The target was a thioesterase domain-containing protein from Bacteroidota: MALTFENKMKVRDYECDSQGVVNNAIYLHYFEATRHELMEKCGLRLRDLTEANILPVVRNVNISYRNSLRGSEEFVCSIKIMRKGVRYLFHQQIVRVPDNTLCADAVIEVVCLINSKVAKPDIFDKAFADYINWE

The starting design was a 63-residue minibinder: GFFGGILSPEEMKRVIDNQFPDLAEEEDNEEDLAELLDLAADFGMDPEAKLAAYEERRARRRQ

The predicted pose of the binder on its target:
Amino acid sequence: MALTFENKMKVRDYECDSQGVVNNAIYLHYFEATRHELMEKCGLRLRDLTEANILPVVRNVNISYRNSLRGSEEFVCSIKIMRKGVRYLFHQQIVRVPDNTLCADAVIEVVCLINSKVAKPDIFDKAFADYINWE
Amino acid sequence: GFFGGILSPEEMKRVIDNQFPDLAEEEDNEEDLAELLDLAADFGMDPEAKLAAYEERRARRRQ
């Protein structure tokens, strides 16, 4: 079983709409920030990826909104990675704490280009090895 | 962010299309071909037509 990466975050007041709940697009920002935190934890630097001409591209996002988040609430954003051929499927959840309510979950499909070609970059597979479930 | 970028669907189609000729010139590419055909289908390309064109190009190389 591969590890689950977890990133604790807090809702900022400006992320909420006039009804006091987090705007739907902000959830995508929480998911992306958590992917970036995983990259840093695994020792990947943006400069190294840029110099290797590696471009991850988000191809698809499937998100479900289950319970609202409100200002100042804290949550854990998680990542489980599944490799499916050339695709990196980031299974991500947002769970409010301390009550452990599932607020949102998503599958975010990333395809990598190396030198403008669809590829499976070894640097990602090696760095994320502990977190990847292979299909 | 770096993990949040998208590429236009038109550019992705060009990337995918341009890669089939490159695969046709490589050895031991069966898995790579299958994966590229699967991705092509997600972008609305016809994988059977792409496979047929790939097979024809590969056959011409051996003549």
């Amino acid at each position: 079983m591969a590890l689950t990466f977890e990133n604790k975050m807090k809702v900022r007041d400006y992320e909420c709409d006039s009804q006091g709940v987090v705007n739907n697009a902000i959830y995508l920002h929480y998911f992306e920030a958590t992917r970036h935190e995983l990259m840093e934890k695994c020792g990947l630097r943006l400069r190294d990826l840029t110099e290797a001409n590696i471009l991850p591209v988000v191809r698809n996002v499937n998100i479900s909104y289950r319970n609202s988040l409100r200002g100042s609430e804290e949550f854990v954003c998680s990542i489980k990675i599944m490799r499916k051929g050339v695709r990196y499927l980031f299974h991500q959840q947002i769970v409010r704490v301390p009550d452990n309510t599932l607020c949102a979950d998503a599958v975010i499909e990333v395809v990598c280009l190396i030198n403008s070609k669809v590829a499976k970059p070894d640097i990602f597979d090696k760095a994320f090895a502990d977190y990847i479930n292979w299909e | 962010g770096f993990f949040g970028g998208i590429l236009s669907p038109e550019e992705m189609k060009r990337v995918i299309d341009n890669q089939f000729p490159d695969l046709a010139e490589e050895e031991d590419n069966e898995e790579d071909l299958a994966e590229l055909l699967d991705l092509a289908a997600d972008f609305g390309m016809d994988p059977e037509a792409k496979l047929a064109a790939y097979e024809e190009r590969r056959a011409r190389r051996r003549q």

The binder's N-terminal loop ran along target strand residues P56 to V58 and set F3 against target R35, M39, P56, F124 and F128. Its first helix covered target L113, K117 and V118, while its second presented leucines to target V111 and V118 and acidic side chains to target R59, R87 and K120. Nothing was measured in the lab, so all structures and binding effects here are computed.

## Variant 1: G1S/F2G/G5R/F43Y

Originally, G1 hydrogen-bonded through its backbone to target E32, F2 lay against target L46, L49 and P56, G5 paired with the backbone of target V58, and F43 rested on target R59. The four replacements gave an improvement in predicted binding and became the baseline, the design to beat.

R5 kept the backbone pairing and added contact with target L55, while Y43 gained a hydrogen bond to target R59, as its new hydroxyl allows. G2 traded hydrophobic contacts for a backbone hydrogen bond to target R35, and S1 only grazed the surface. The new polar bonds may have helped, but no replacement was isolated.

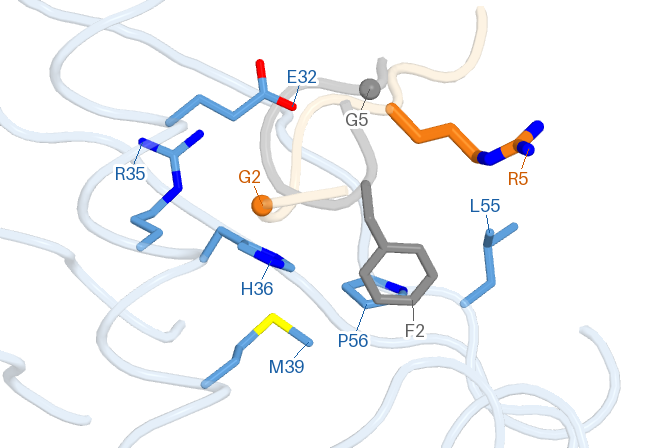
F2G and G5R, with the old binder laid onto the new pose, old side chains in gray, new ones in orange, and target E32, R35, H36, M39, L55 and P56 in blue. Only one of the repeated predictions is pictured each time, with dashes for its possible hydrogen bonds; only those that persist from model to model count as bonds in the text.

## Variant 2: V15I

Here V15, a first-helix residue touching target L113, became isoleucine. Modelled binding was essentially unaffected, and the baseline stayed. I15 met the same leucine, so its extra carbon apparently added little.

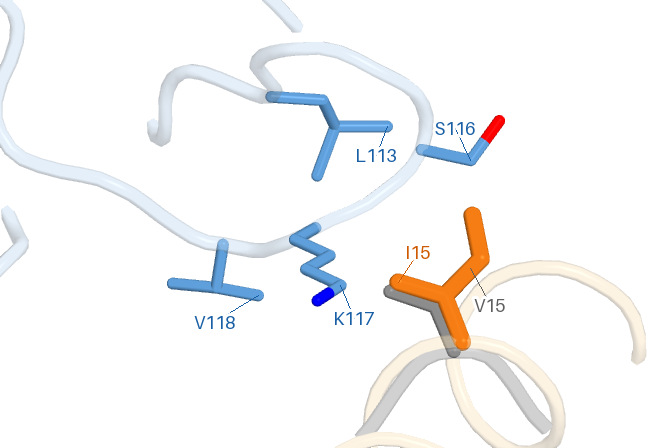
V15I beside target L113, S116, K117 and V118.

## Variant 3: I6T/K13R

Loop residue I6 leaned on target V58, while K13 in the first helix had no lasting contact. Predicted binding was up, and both replacements were kept. T6 only brushed target V57 and V58, and R13 found no partner, though binder G4 gained a backbone hydrogen bond to target E32. The loop may have settled differently, but neither replacement can be credited alone.

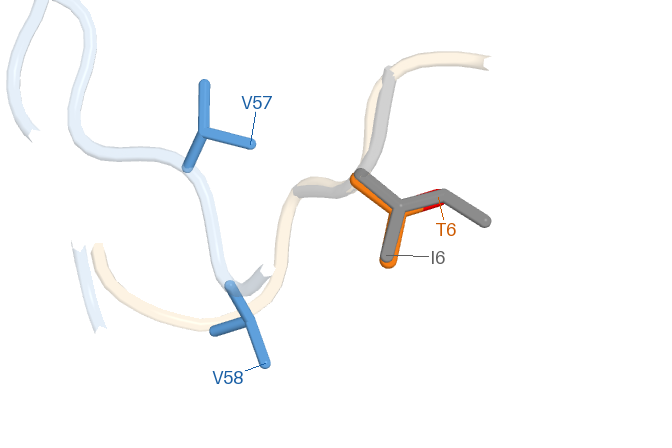
I6T beside target V57 and V58.

## Variant 4: S1K/L7S/D22N/D38V

In the baseline, S1 engaged target E32 and H36, L7 covered target L55 and V57, and D22 and D38 formed salt bridges with target K117 and R87, respectively. Introducing this set sharply lowered predicted affinity, and it was discarded. The binder could no longer be placed reliably. Removing a hydrophobic contact and two acids facing basic residues is a plausible cause, though the blame cannot be divided.

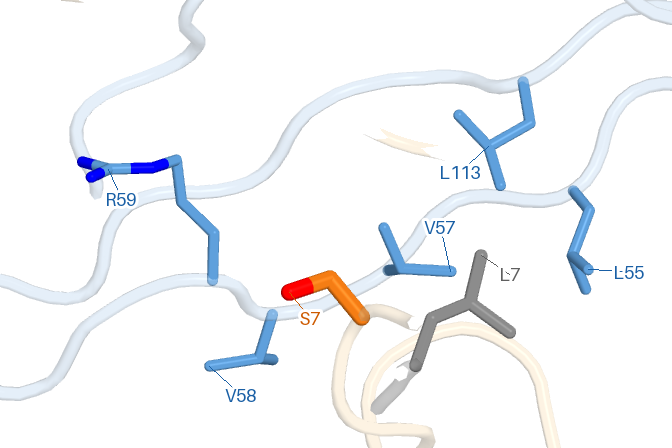
L7S with target L55, V57, V58, R59 and L113.

## Variant 5: D32M

D32, in the second helix, only skimmed target K120. Methionine there brought an improvement in computed binding and joined the baseline. M32 reached target V86, suggesting that a flexible nonpolar chain suits this edge of the site. The gain came despite lost polar contacts, including the salt bridge from binder E35 to target K120.

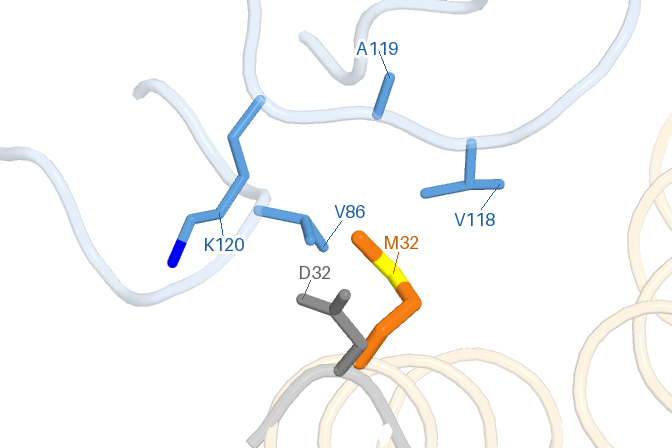
D32M near target V86, V118, A119 and K120.

## Variant 6: V15I/P21I

V15, still against target L113, was replaced together with P21, a first-helix residue without a stable target contact. Predicted binding was enhanced, and both were carried forward. I15 stayed on the leucine, I21 gained no partner, and binder D38 recovered a backbone hydrogen bond to target R87. Since V15I had been neutral on an earlier baseline, removing a helix-straining proline may have mattered, but P21I was never tried alone.

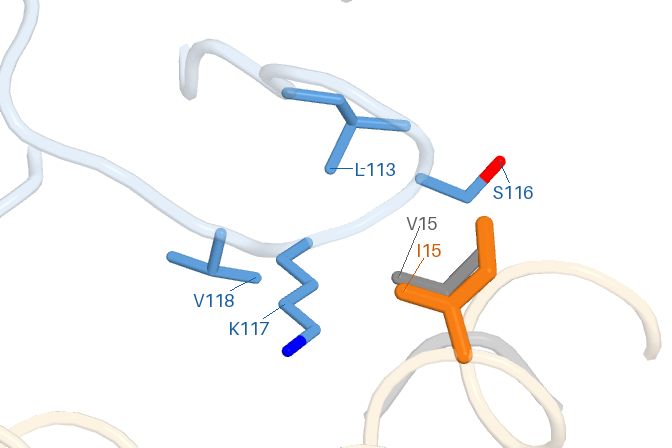
V15I with target L113, S116, K117 and V118.

## Variant 7: E35Y

E35 in the second helix lay over target loop residues G85 and V86. With tyrosine, modelled binding was down, so glutamate stayed. Y35 touched the same pair, which leaves the loss unexplained by contacts. A bulky neutral ring may be less suitable than an acid near target K120.

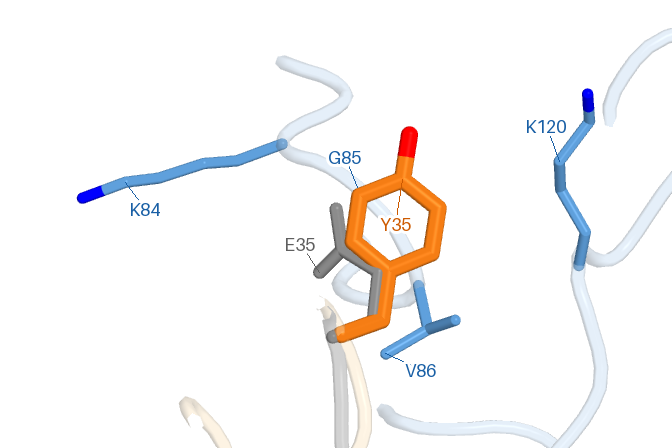
E35Y beside target K84, G85, V86 and K120.

## Variant 8: N29V

N29 sat in the loop between the first two helices, with no regular target partner. Introducing valine kept predicted affinity about level, and it was not adopted. V29 also stayed clear of the target, probably leaving it nothing to bury against.

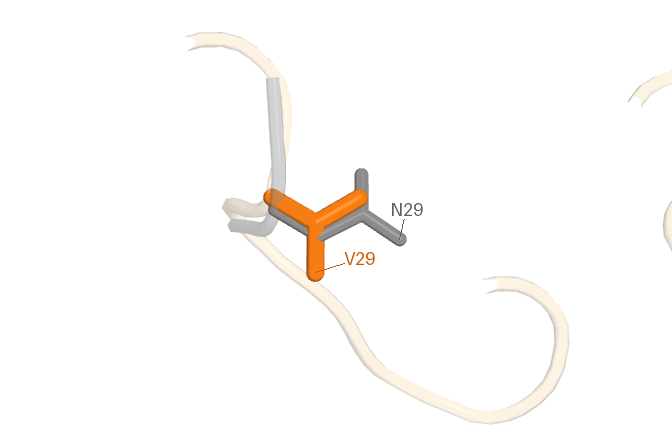
N29V, with no target residue close enough to draw.

## Variant 9: N29V/E56A

The same loop replacement was paired with one at E56 in the third helix, also off the interface. The result was no real shift in computed binding, and the baseline stood. Neither V29 nor A56 engaged the target, which likely explains the tolerance.

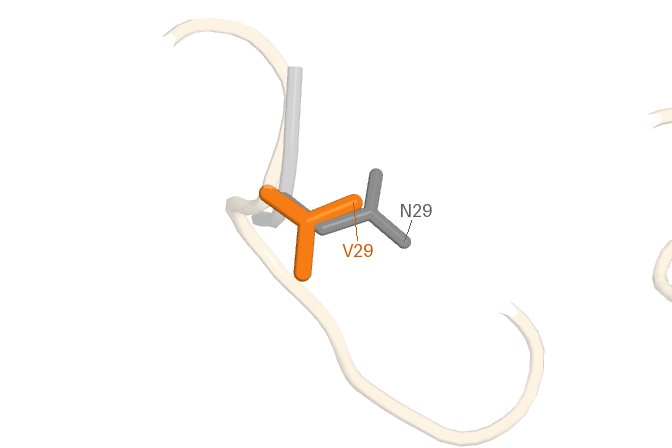
N29V in the double variant, with no target residue in drawing range.

## Variant 10: E25Q

Here E25, a first-helix residue without a persistent target contact, lost its charge. Expected binding was unaffected, and glutamate was retained. Q25 found no partner either, so this charge seemed dispensable.

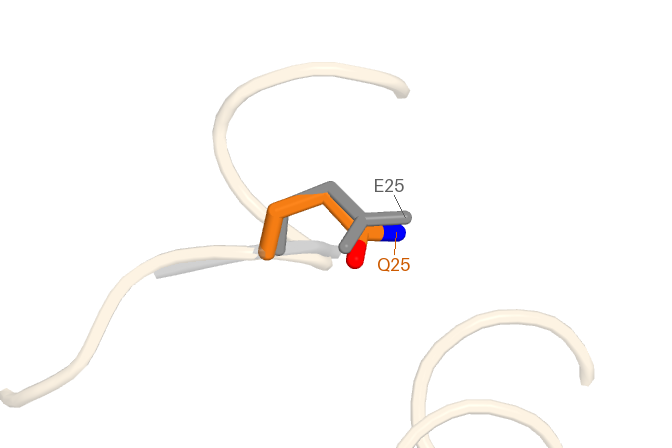
E25Q, with no target residue near enough to show.

## Variant 11: F20L

F20 was another first-helix residue that did not engage the target. With leucine, predicted binding was flat, and the baseline held. L20 remained off the interface, where a smaller hydrophobic side chain apparently served equally well.

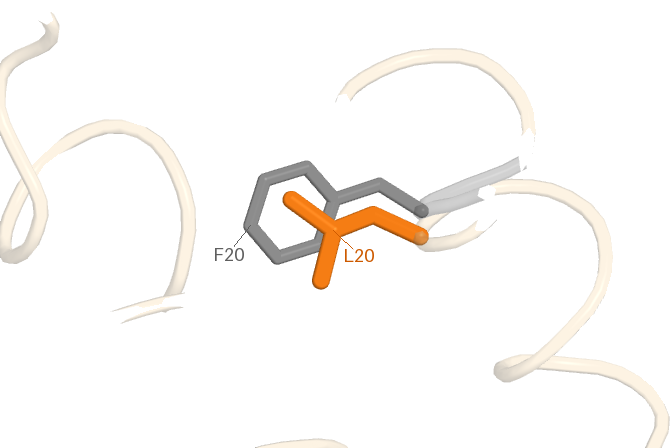
F20L, too far from the target for any of its residues to appear.

## Variant 12: G2D/R5V/E25Q/E35D

G2 lightly touched target L46 and P56, R5 held target L55 and V58, E25 had no partner, and E35 covered target G85 and V86. Introducing these replacements lowered modelled affinity, and they were dropped.

V5 added backbone pairing with target P56, and D35 bridged to target K120. However, D2 sat near the like charge of target E32, and binder S1 stopped resting on target H36. Repulsion at the N-terminus is a reasonable suspect, although losing the arginine could also have contributed.

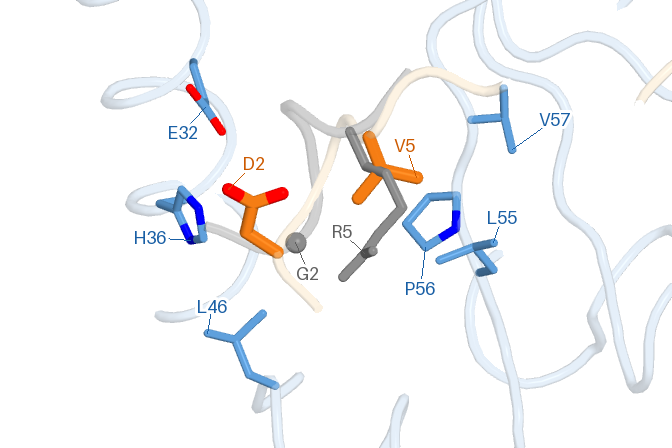
R5V and G2D with target E32, H36, L46, L55, P56 and V57.

## Variant 13: L33V

L33 belonged to the second helix but made no sustained target contact. Valine produced no appreciable shift in predicted binding and was not kept. V33 likewise had no partner. Elsewhere, binder E35 bridged to target K120 and binder D22 lost some contact with target K117, with no evident net effect.

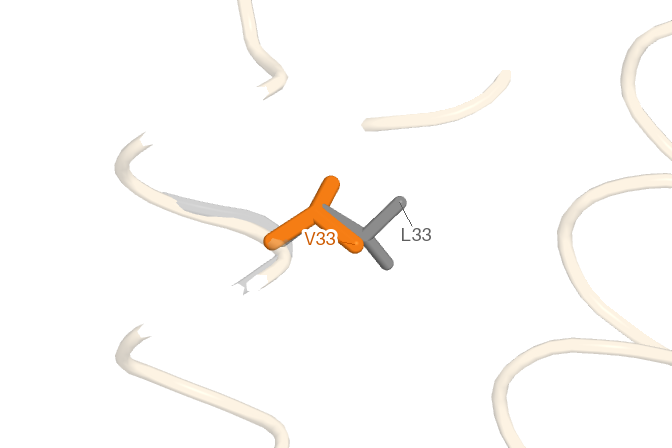
L33V, with no target residue close enough to include.

## Variant 14: D22E

Here D22, which lay against target K117 and formed a salt bridge with it, was lengthened by one carbon. Computed binding was unaffected, so aspartate remained. E22 lost the close packing but preserved the bridge, suggesting that either acid could do the job.

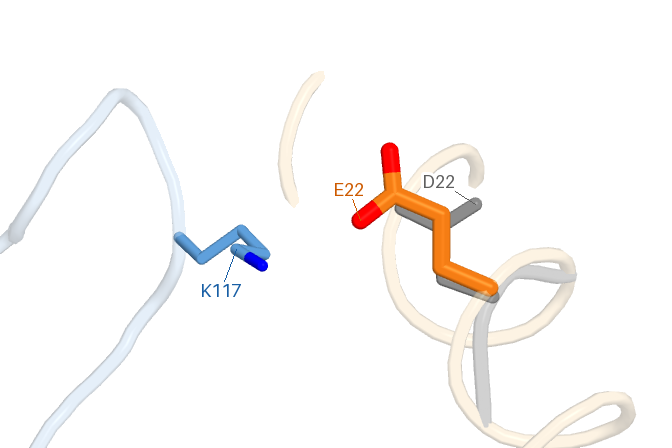
D22E beside target K117.

## Variant 15: D22P/E26L/L36A/L39F

D22 and loop residue E26 both formed salt bridges with target K117. In the second helix, L36 and L39 shared target V118, with L39 also touching target R59 and V111. Predicted binding was down steeply, and the set was rejected.

Both bridges vanished, and A36 lost contact altogether. F39 touched target R59, V86, R87 and V111 but left V118, which binder P22 now met. Lost charge pairing, disturbed hydrophobic packing and a proline within a helix could each have contributed.

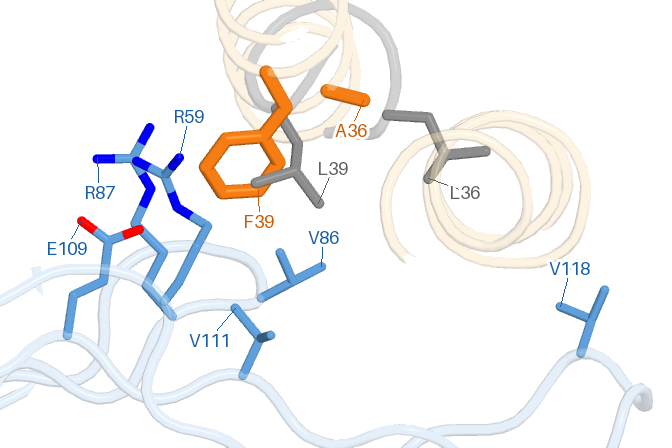
L39F and L36A with target R59, V86, R87, E109, V111 and V118.

## Variant 16: E35D

E35, lying over target G85 and V86, was now shortened on its own. Introducing aspartate kept expected affinity about the same, and the baseline stayed. D35 retained both contacts and bridged to target K120. With E25Q also neutral alone, the decline in variant 12 most likely came from G2D, R5V or both.

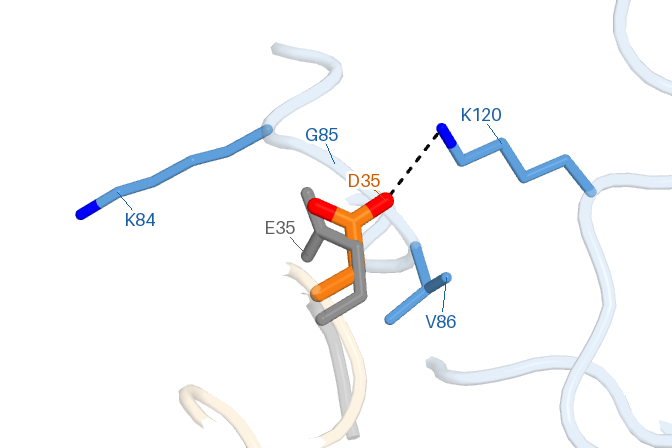
E35D beside target K84, G85, V86 and K120.

## Variant 17: P9A

P9 sat near the start of the first helix without a consistent target contact. Alanine gave an improvement in predicted binding and entered the baseline. A9 had no partner either, while binder E35 regained its bridge to target K120 and binder L7 left target L55. That bridge had also appeared in neutral variants, so the contacts do not explain the gain.

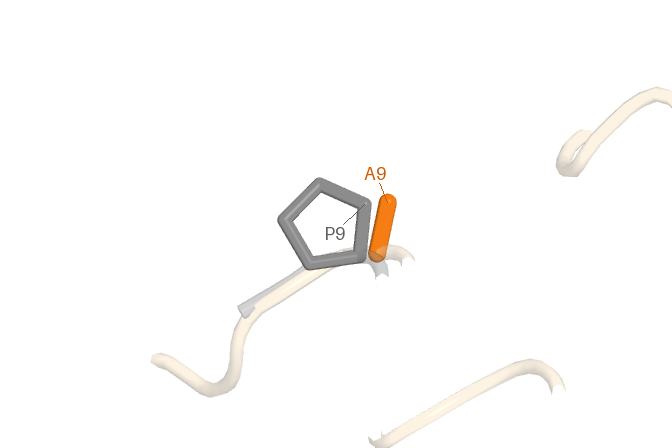
P9A, with no target residue near enough to draw.

## Variant 18: I15Q

Here I15, resting on target L113, was exchanged for polar glutamine. Modelled binding was diminished, and isoleucine stayed. Q15 touched target S116 instead of the leucine. Valine and isoleucine had both held that hydrophobic contact, so its loss is the likely cause.

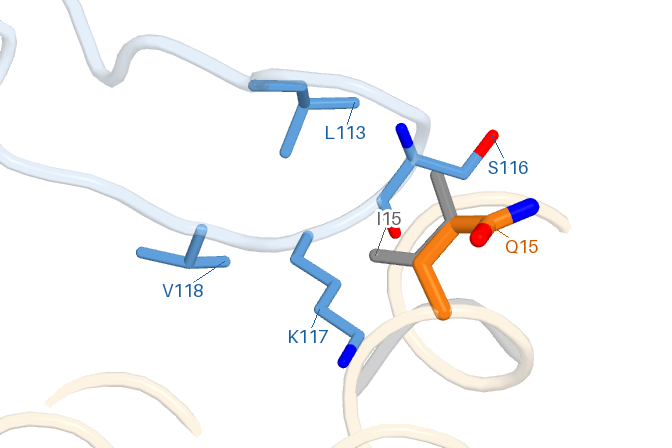
I15Q beside target L113, S116, K117 and V118.

## The resulting design and its interface

The best design overall was variant 17: SGFGRTLSAEEMRRIIDNQFIDLAEEEDNEEMLAELLDLAADYGMDPEAKLAAYEERRARRRQ

It carried G1S/F2G/G5R/I6T/P9A/K13R/V15I/P21I/D32M/F43Y and was predicted to bind far better than the starting design, with a confidently modelled interface.

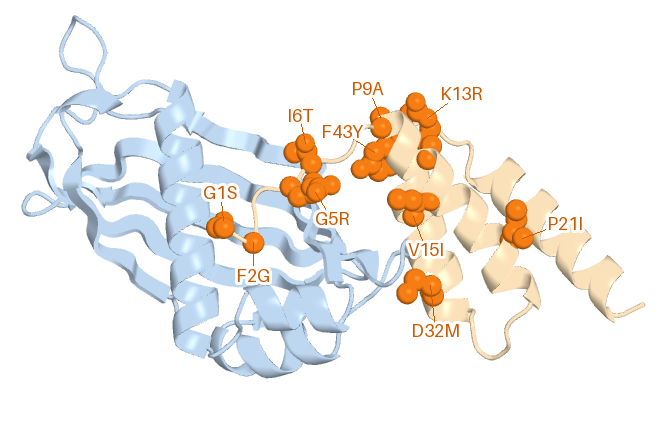
The final complex, with the target in pale blue, the binder in pale orange and side chains that differ from the start as orange spheres.

The predictions favored an N-terminal loop that paired binder position 5 with the backbone of target V58 and placed an aromatic ring among target M39, P56, F90, F124 and F128. F3 supplied that ring but was never varied. Along the helices, they favored nonpolar side chains at binder 15 against target L113 and binder 32 against target V86, with leucines retained at 36 and 39 over target V118.

Around this hydrophobic center, the favored design matched the target's basic residues with acids: binder D22 to target K117, binder E31 and E35 to target K120, and binder D38 and D42 to target R87. Binder D42 and Y43 also engaged target R59, and binder Q19 hydrogen-bonded to the backbone of target V118.

The predictions argued directly against glutamine at binder 15 and tyrosine at 35. Less certainly, since the evidence came from combined replacements, they argued against an acid near target E32, shrinking binder L7 or L36, and stripping the acids facing target K117 and R87.